Biochemist: The target is a response regulator transcription factor from Bacteroidota: MKIRTVIVDDHRILRDGIKALIREMDGVELVGEASNGFELIPLLKGCNVDLILMDINMPKMNGIDATREALKICPSVKVIVLSMHDDVNYYDSMVQLGVDGFLLKESNYDELEKAIKSVFDGRPYFSQELLLKLLRSKKETSLIQITNREREVLQLICQGLSTTEIAEKLYLSVSTIEKHRAELLVKTNSPNSTALAVYAIKNNLVNL

The starting design is a 74-residue minibinder: SEEPEEFAEYARERREEFYEEYGEEYEDDEQAFRILLTRFFLLIVQIFVNEFPDLDDETLYYYFERIQEIFFGQ

The two are predicted to dock like this:
């Protein structure tokens, strides 16, 4: 059985290059292509699609909106985002939508094949270069009211700092940091720091 | 302070704790569990980068692959 794949990208030359790579892959079949999200929708309704290679920046309907619509039509479809080196702004939105694959557009045959097969099998795949760029580019989101001090403590907990390191950085006593941690555990109904970190991620209280 | 190789065991322990904490809660919503696990993986990788700020990019890529295998390569 072949992985029925669609590519969505507004750059004809890049799209043609990826199509050529896919044609050489055992177990992967190109069943359609689109230059934007509006062209994608009829393809999803017209044939069985297992996986979408999705460009983030497209005219008319961007990759985030196209992914959202695709998942409404085909909730089981897998999506791999194709990104340029400098564009990591859509990452959190795509993770929240349930996208499991993240590649650079200049990925080679081996990386593209590995990502397609891994993501189809239900295993997330992140190119290492994109991971590093994402981690070096941070954005702040706040959805839940916690005090500014609690937010500072929470951010540092999620960055992996020990209680002592947090106390030193914020110029507070260790006992004061423990009090803030305890308040965060209570407010979030979290039994430990791992659960607290997960809550923070789930509710967009910290920058990754 | 710690060696990068020791971080692999830290990551494995945190993944096991995550499954113990949330595996049953999300038993009926596999997609939601995968999203949450993916976001937790990203937090662990962030902790690694923060703990070892002097590693070059090639070494970071090697450990990113290791941590990704720990979380998703089963």
């Amino acid at each position: 059985m072949k992985i029925r794949t669609v590519i969505v990208d507004d750059h004809r030359i890049l799209r043609d290059g990826i199509k050529a790579l896919i044609r050489e892959m055992d177990g992967v079949e190109l069943v359609g292509e689109a230059s934007n999200g509006f062209e994608l929708i009829p393809l999803l309704k017209g044939c069985n699609v297992d996986l979408i290679l999705m460009d983030i920046n497209m005219p008319k309907m961007n990759g985030i909106d196209a992914t959202r619509e695709a998942l409404k039509i085909c909730p089981s479809v897998k999506v791999i985002v194709l990104s340029m080196h400098d564009d990591v702004n859509y990452y959190d939105s795509m993770v929240q939508l349930g996208v499991d694959g993240f590649l650079l557009k200049e990925s080679n045959y081996d990386e593209l094949e590995k990502a397609i097969k891994s993501v189809f099998d239900g295993r997330p795949y992140f190119s290492q270069e994109l991971l590093l760029k994402l981690l070096r580019s941070k954005k702040e989101t706040s959805l839940i009211q916690i005090t500014n001090r609690e937010r500072e403590v929470l951010q540092l907990i999620c960055q992996g700092l020990s209680t002592t390191e947090i106390a030193e950085k914020l110029y507070l006593s260790v006992s004061t940091i423990e009090k803030h941690r305890a308040e965060l555990l209570v407010k979030t109904n979290s039994p430990n720091s791992t659960a607290l970190a997960v809550y923070a991620i789930k509710n967009n209280l910290v920058n990754l | 302070s710690e060696e990068p190789e020791e971080f692999a065991e830290y990551a494995r322990e945190r993944r096991e704790e995550f499954y113990e904490e949330y595996g049953e809660e999300y038993e009926d919503d596999e997609q939601a569990f995968r999203i949450l696990l993916t976001r937790f993986f990203l937090l662990i990788v962030q902790i690694f980068v923060n703990e070892f700020p002097d590693l070059d990019d090639e070494t970071l890529y090697y450990y990113f692959e290791r941590i990704q295998e720990i979380f998703f390569g089963q």

Where does it sit?

Structural biologist: Its second and third helices cover a hydrophobic target patch around F126, L131, L132 and L135, while its first and second reach target V198 and K202. Every structure and outcome here is computed, and nothing about binding is measured.

Biochemist: With that as the template, what comes of T to I at position 38 plus R to E at position 39?

Structural biologist: The pair is predicted to be helpful and gives the new template. Binder I38 keeps threonine's contact with target F126 and adds P124, plausibly suiting that nonpolar surface. Binder E39 trades arginine's contacts with target V95, I201 and N204 for a hydrogen bond to Q96. The pose shifts, shedding some first-helix contacts, and neither substitution can take sole credit.

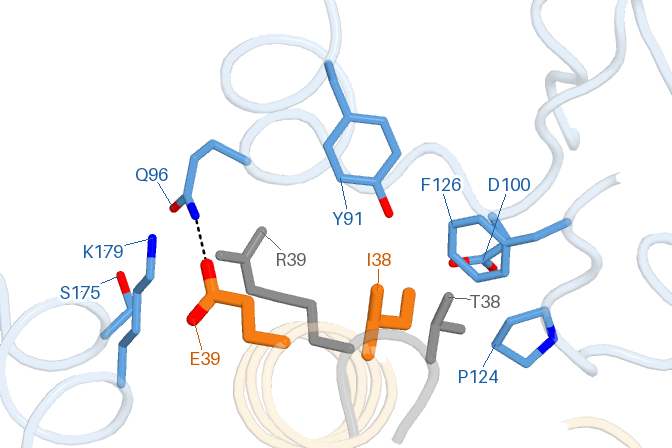
T to I at position 38 and R to E at position 39, old side chains gray and new orange, with target residues including Q96, P124 and F126 in blue. The close-ups each come from a single predicted structure, whose polar contacts are dashed; a bond that most other predictions lack is treated as absent in the text.

Biochemist: What about Q to N at position 46 with F to Y at position 72?

Structural biologist: That design is far inferior by the score. In the template, binder Q46 rests against target L135, and binder F72 against target P124. The variant cannot be placed reliably, leaving the cause open.

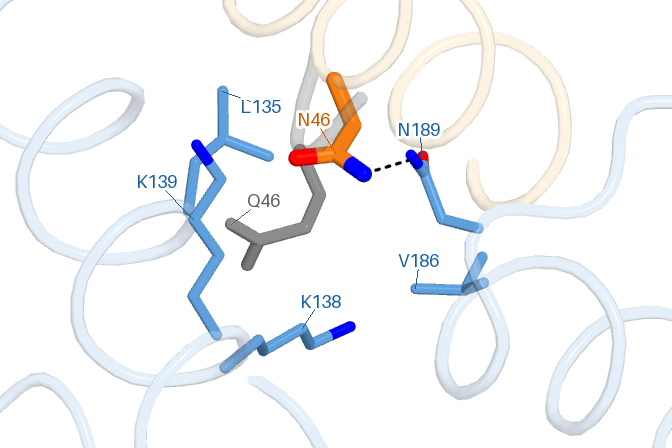
Q to N at position 46, with target L135, K138 and V186.

Biochemist: And F to M at position 64?

Structural biologist: Superior by the score, it becomes the template. Methionine keeps target L131 and L132 while losing Q128, and binder V49 gains target L132. A flexible chain may fit these leucines better than a rigid ring.

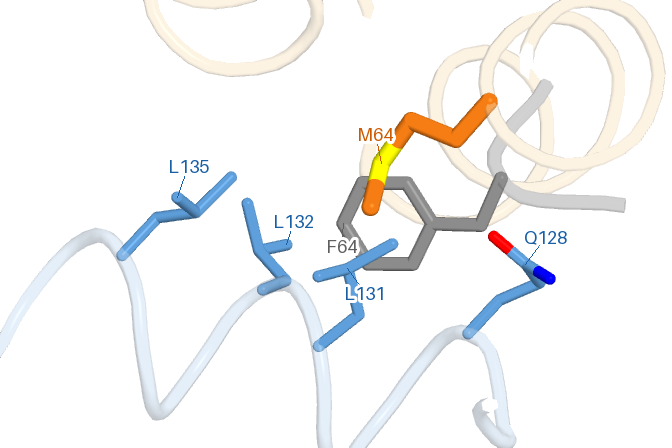
F to M at position 64, with target Q128, L131, L132 and L135.

Biochemist: How does L to A at position 36 fare with Y to H at position 61?

Structural biologist: They are predicted to be harmless, but bring no gain, so the template stays. Position 36 has no stable partner either way, and histidine lies against target Q128, E129 and L132 as tyrosine does.

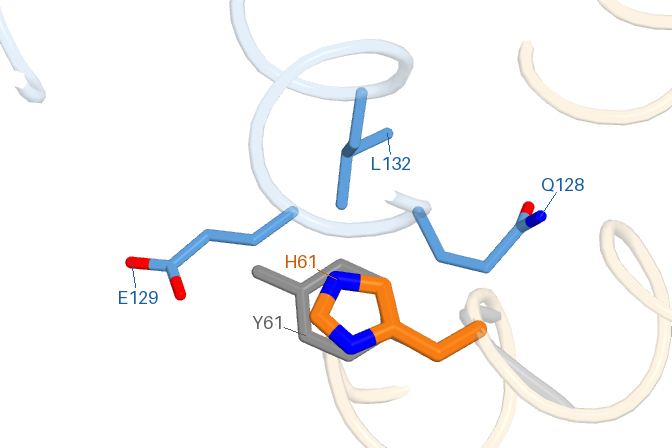
Y to H at position 61, with target Q128, E129 and L132, the old binder overlaid on the new pose.

Biochemist: What of Q to R at position 46 and F to Q at position 72?

Structural biologist: Together they are predicted to be very harmful. No dependable pose emerges. Disturbing the template's contacts with target L135, R123 or P124 could be responsible, but the two effects cannot be separated.

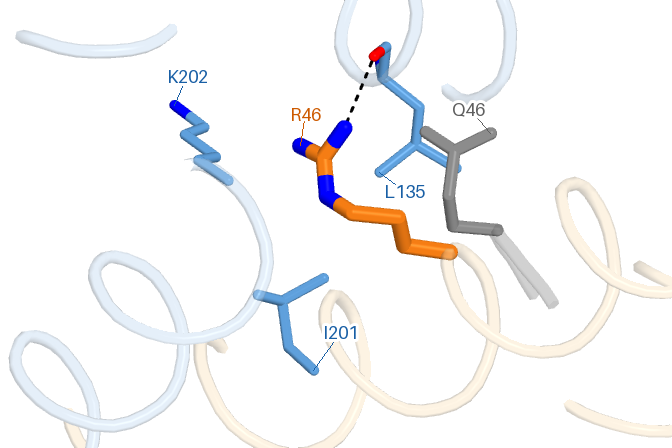
Q to R at position 46, with target L135, I201 and K202.

Biochemist: And F to N at position 41 with N to Q at position 50?

Structural biologist: By the score, this is far inferior. Binder F41 lies against target F126 and L131, whereas asparagine finds no lasting contact. Position 50 only grazes the target in either form. The pose shifts and binder Q68 loses its hydrogen bond to the target backbone. Lost hydrophobic packing is a likely cause, though not isolated.

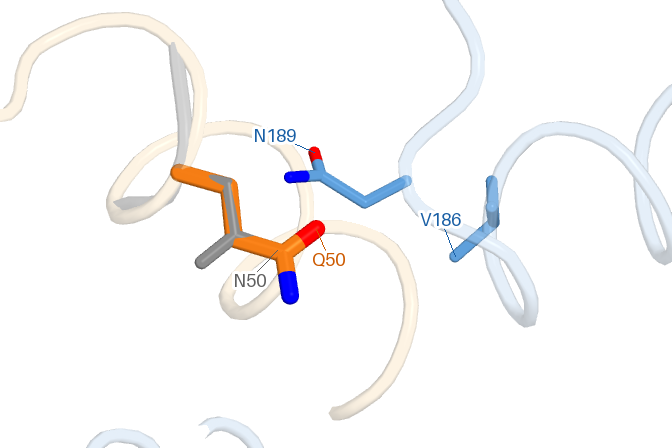
N to Q at position 50, with target V186 and N189, the old binder overlaid on the new pose.

Biochemist: What does F to Y at position 41 do?

Structural biologist: It is predicted to be harmful. Tyrosine retains target F126 but loses L131 as the pose shifts. Like the asparagine design, this suggests that polar groups fit poorly here.

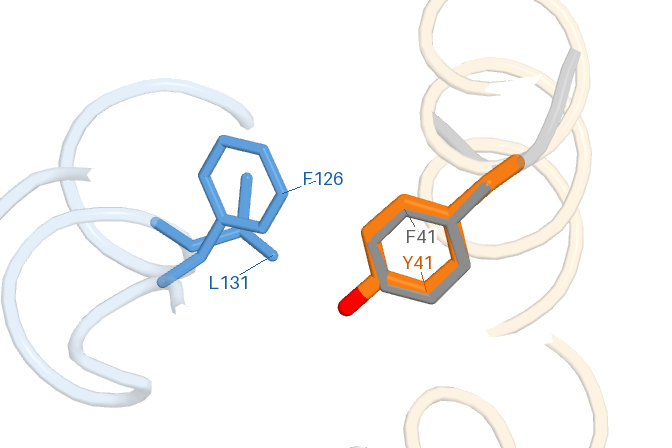
F to Y at position 41, with target F126 and L131, the old binder overlaid on the new pose.

Biochemist: How about E to V at position 39 plus Q to L at position 68?

Structural biologist: The result is far inferior by the score. The binder adopts a different pose, with position 39 moving from the edge of target Y91 to Y109 and D110. Leucine's side chain cannot reproduce glutamine's hydrogen bond to the backbone of target F126, so an anchor may be missing.

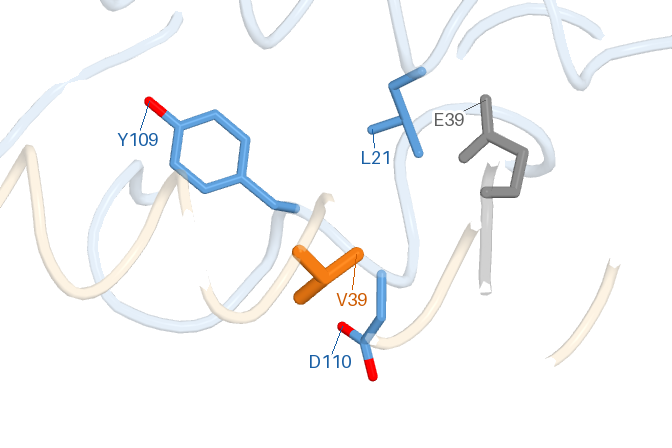
E to V at position 39, with target L21, Y109 and D110, the old binder overlaid on the new pose.

Biochemist: And L to I at position 36?

Structural biologist: It is predicted to be harmless, and is not carried forward. Neither side chain consistently reaches the target, which probably explains the tie.

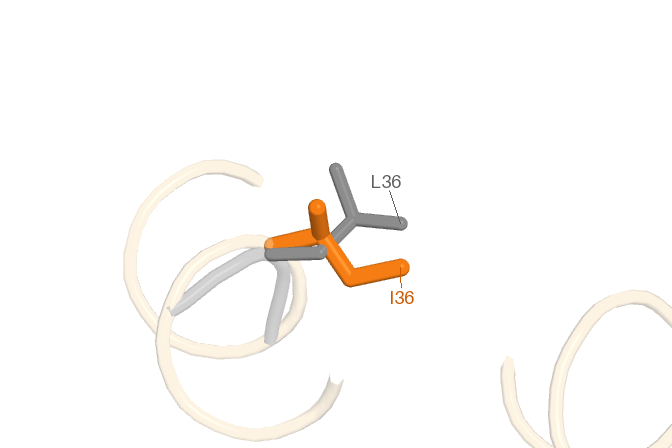
L to I at position 36, with no target residue near enough to draw, the old binder overlaid on the new pose.

Biochemist: What happens with V to T at position 45?

Structural biologist: This substitution is predicted to be helpful and joins the template. Threonine resembles valine in shape but carries a hydroxyl. The pose shifts, yet both touch target L135, so the contacts do not explain the gain.

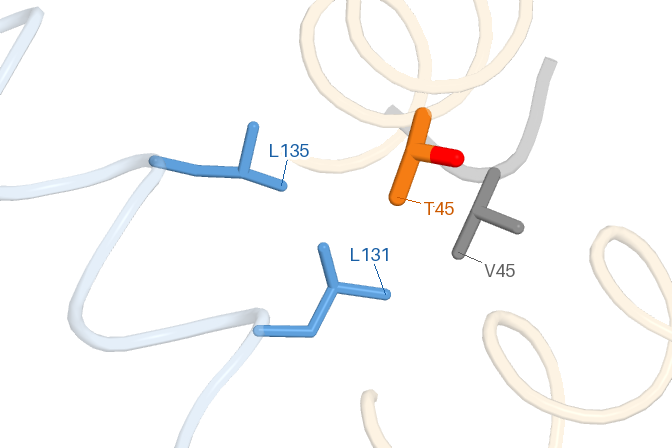
V to T at position 45, with target L131 and L135.

Biochemist: And D to Y at position 57?

Structural biologist: That is predicted to be very harmful. Both residues touch target L132, but aspartate's salt bridge to target R136 gives way to a hydrogen bond, and the pose shifts. The arginine seems to favor a compact, negative partner.

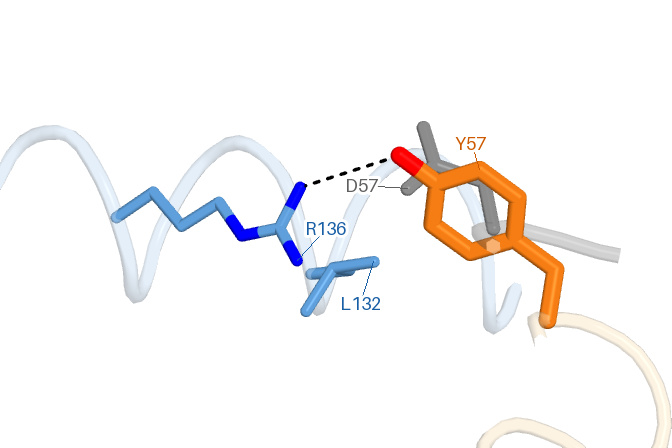
D to Y at position 57, with target L132 and R136.

Biochemist: What about L to I at position 42 with P to E at position 53?

Structural biologist: The design is superior by the score and takes over as template. Binder L42 presses against target Y91, L134 and L135, while isoleucine only brushes Y91, V95 and L135. In the binder's loop, E53 forms a salt bridge with target K139 where proline has no regular partner. That charge pair may drive the gain, but the substitutions come together and the pose shifts.

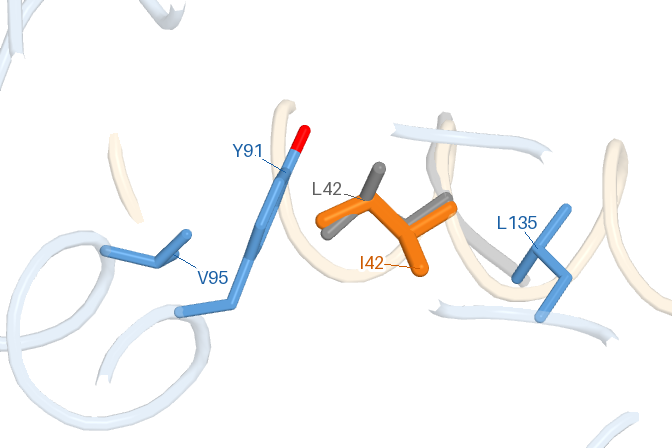
L to I at position 42, with target Y91, V95 and L135, the old binder overlaid on the new pose.

Biochemist: How does Y to L at position 61 fare?

Structural biologist: It is inferior by the score. Leucine still meets target Q128, E129 and L132, although binder F72 loses target F126. Since histidine is tolerated, a flat ring with a polar group may suit this partly polar surface better.

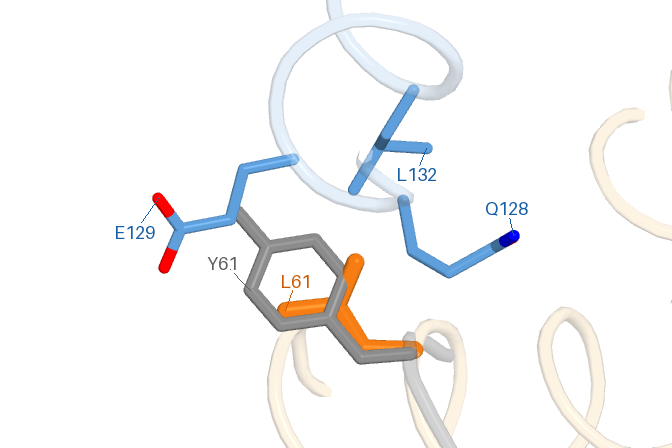
Y to L at position 61, with target Q128, E129 and L132.

Biochemist: And Q to N at position 31 with E to Q at position 53?

Structural biologist: The combination is predicted to be harmful. Position 31 skims target G98 either way, while the salt bridge from position 53 to target K139 becomes a hydrogen bond. Losing the charge is the likelier explanation.

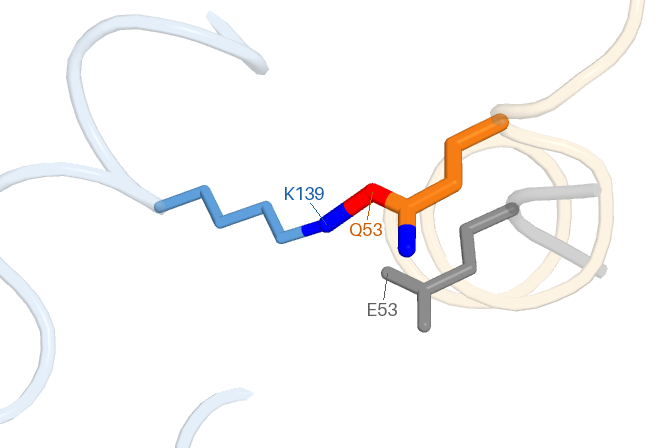
E to Q at position 53, with target K139.

Biochemist: What of E to R at position 53 plus F to V at position 72?

Structural biologist: This design is far inferior by the score. Arginine replaces the salt bridge with a positive charge beside target K139, and the smaller valine keeps target P124 but loses F126. Repulsion and reduced packing could both contribute.

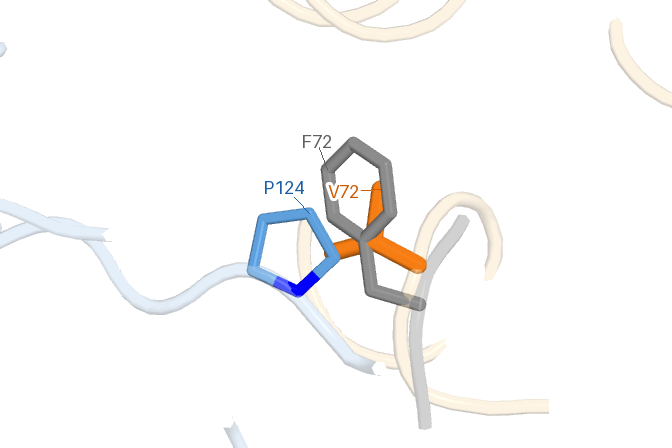
F to V at position 72, with target P124, the old binder overlaid on the new pose.

Biochemist: And E to D at position 65?

Structural biologist: It is about level by the score, so the template stands. The shorter aspartate hardly reaches target K114, suggesting that glutamate's salt bridge there matters little.

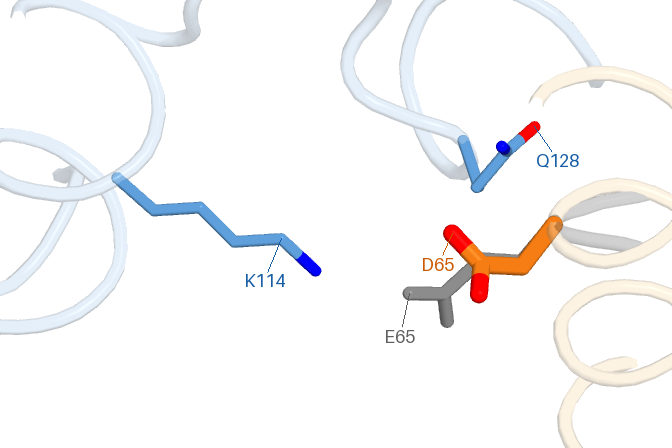
E to D at position 65, with target K114 and Q128.

Biochemist: What comes of R to H at position 14 with Y to G at position 61?

Structural biologist: They are predicted to be harmful. Position 14 has no persistent target contact in either design. Glycine gives up target E129 and L132 and scarcely meets Q128, and it may also loosen the binder's helix.

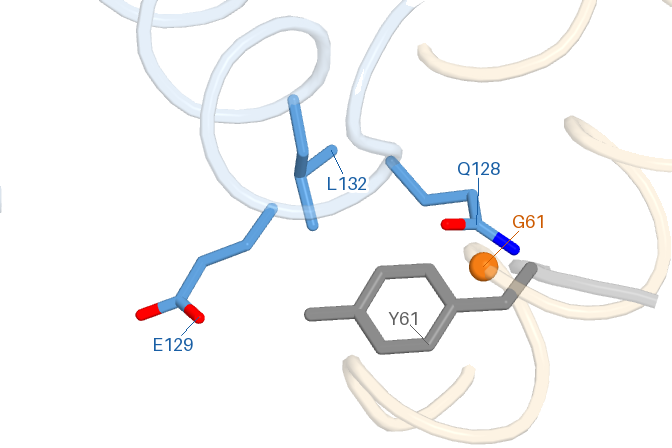
Y to G at position 61, with target Q128, E129 and L132.

Biochemist: And E to Q at position 51?

Structural biologist: It is predicted to be harmless, leaving the template unchanged. Neither residue holds a target contact, so this charge appears dispensable.

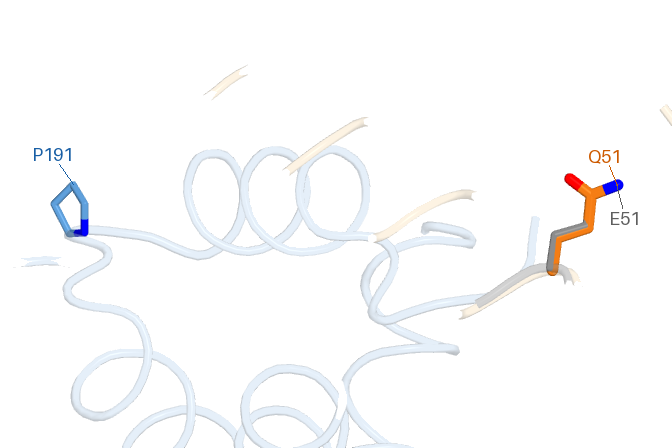
E to Q at position 51, with target P191.

Biochemist: Which design is best overall?

Structural biologist: The current template, carrying I38, E39, I42, T45, E53 and M64, is far superior to the start by the score, with a confidently predicted interface. Its sequence is: SEEPEEFAEYARERREEFYEEYGEEYEDDEQAFRILLIEFFILITQIFVNEFEDLDDETLYYYMERIQEIFFGQ

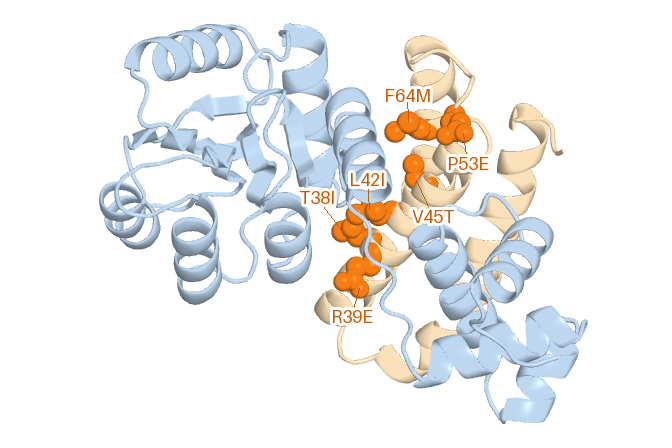
The final complex, target pale blue and binder pale orange, with side chains that differ from the start as orange spheres.

Biochemist: What does this target want from a binder?

Structural biologist: The predictions favor a hydrophobic center, with binder I38, F41, M64 and F72 covering target P124, F126, L131 and L132. Phenylalanine is preferred at binder position 41, flexible methionine at 64, threonine at 45 beside target L135, and a ring such as tyrosine or histidine at 61.

Around that center, they favor acidic side chains at binder positions 57 and 53, facing target R136 and K139. Binder Q46 and Q68, which hydrogen bond to the target backbone, also look worth keeping, although the evidence for positions 38, 46, 53, 68 and 72 comes only from paired substitutions.

Binder positions 36, 51 and 65 tolerate the changes tried. The predictions argue against polar groups at 41, leucine or glycine at 61, and removing or reversing the negative charges opposite target R136 and K139.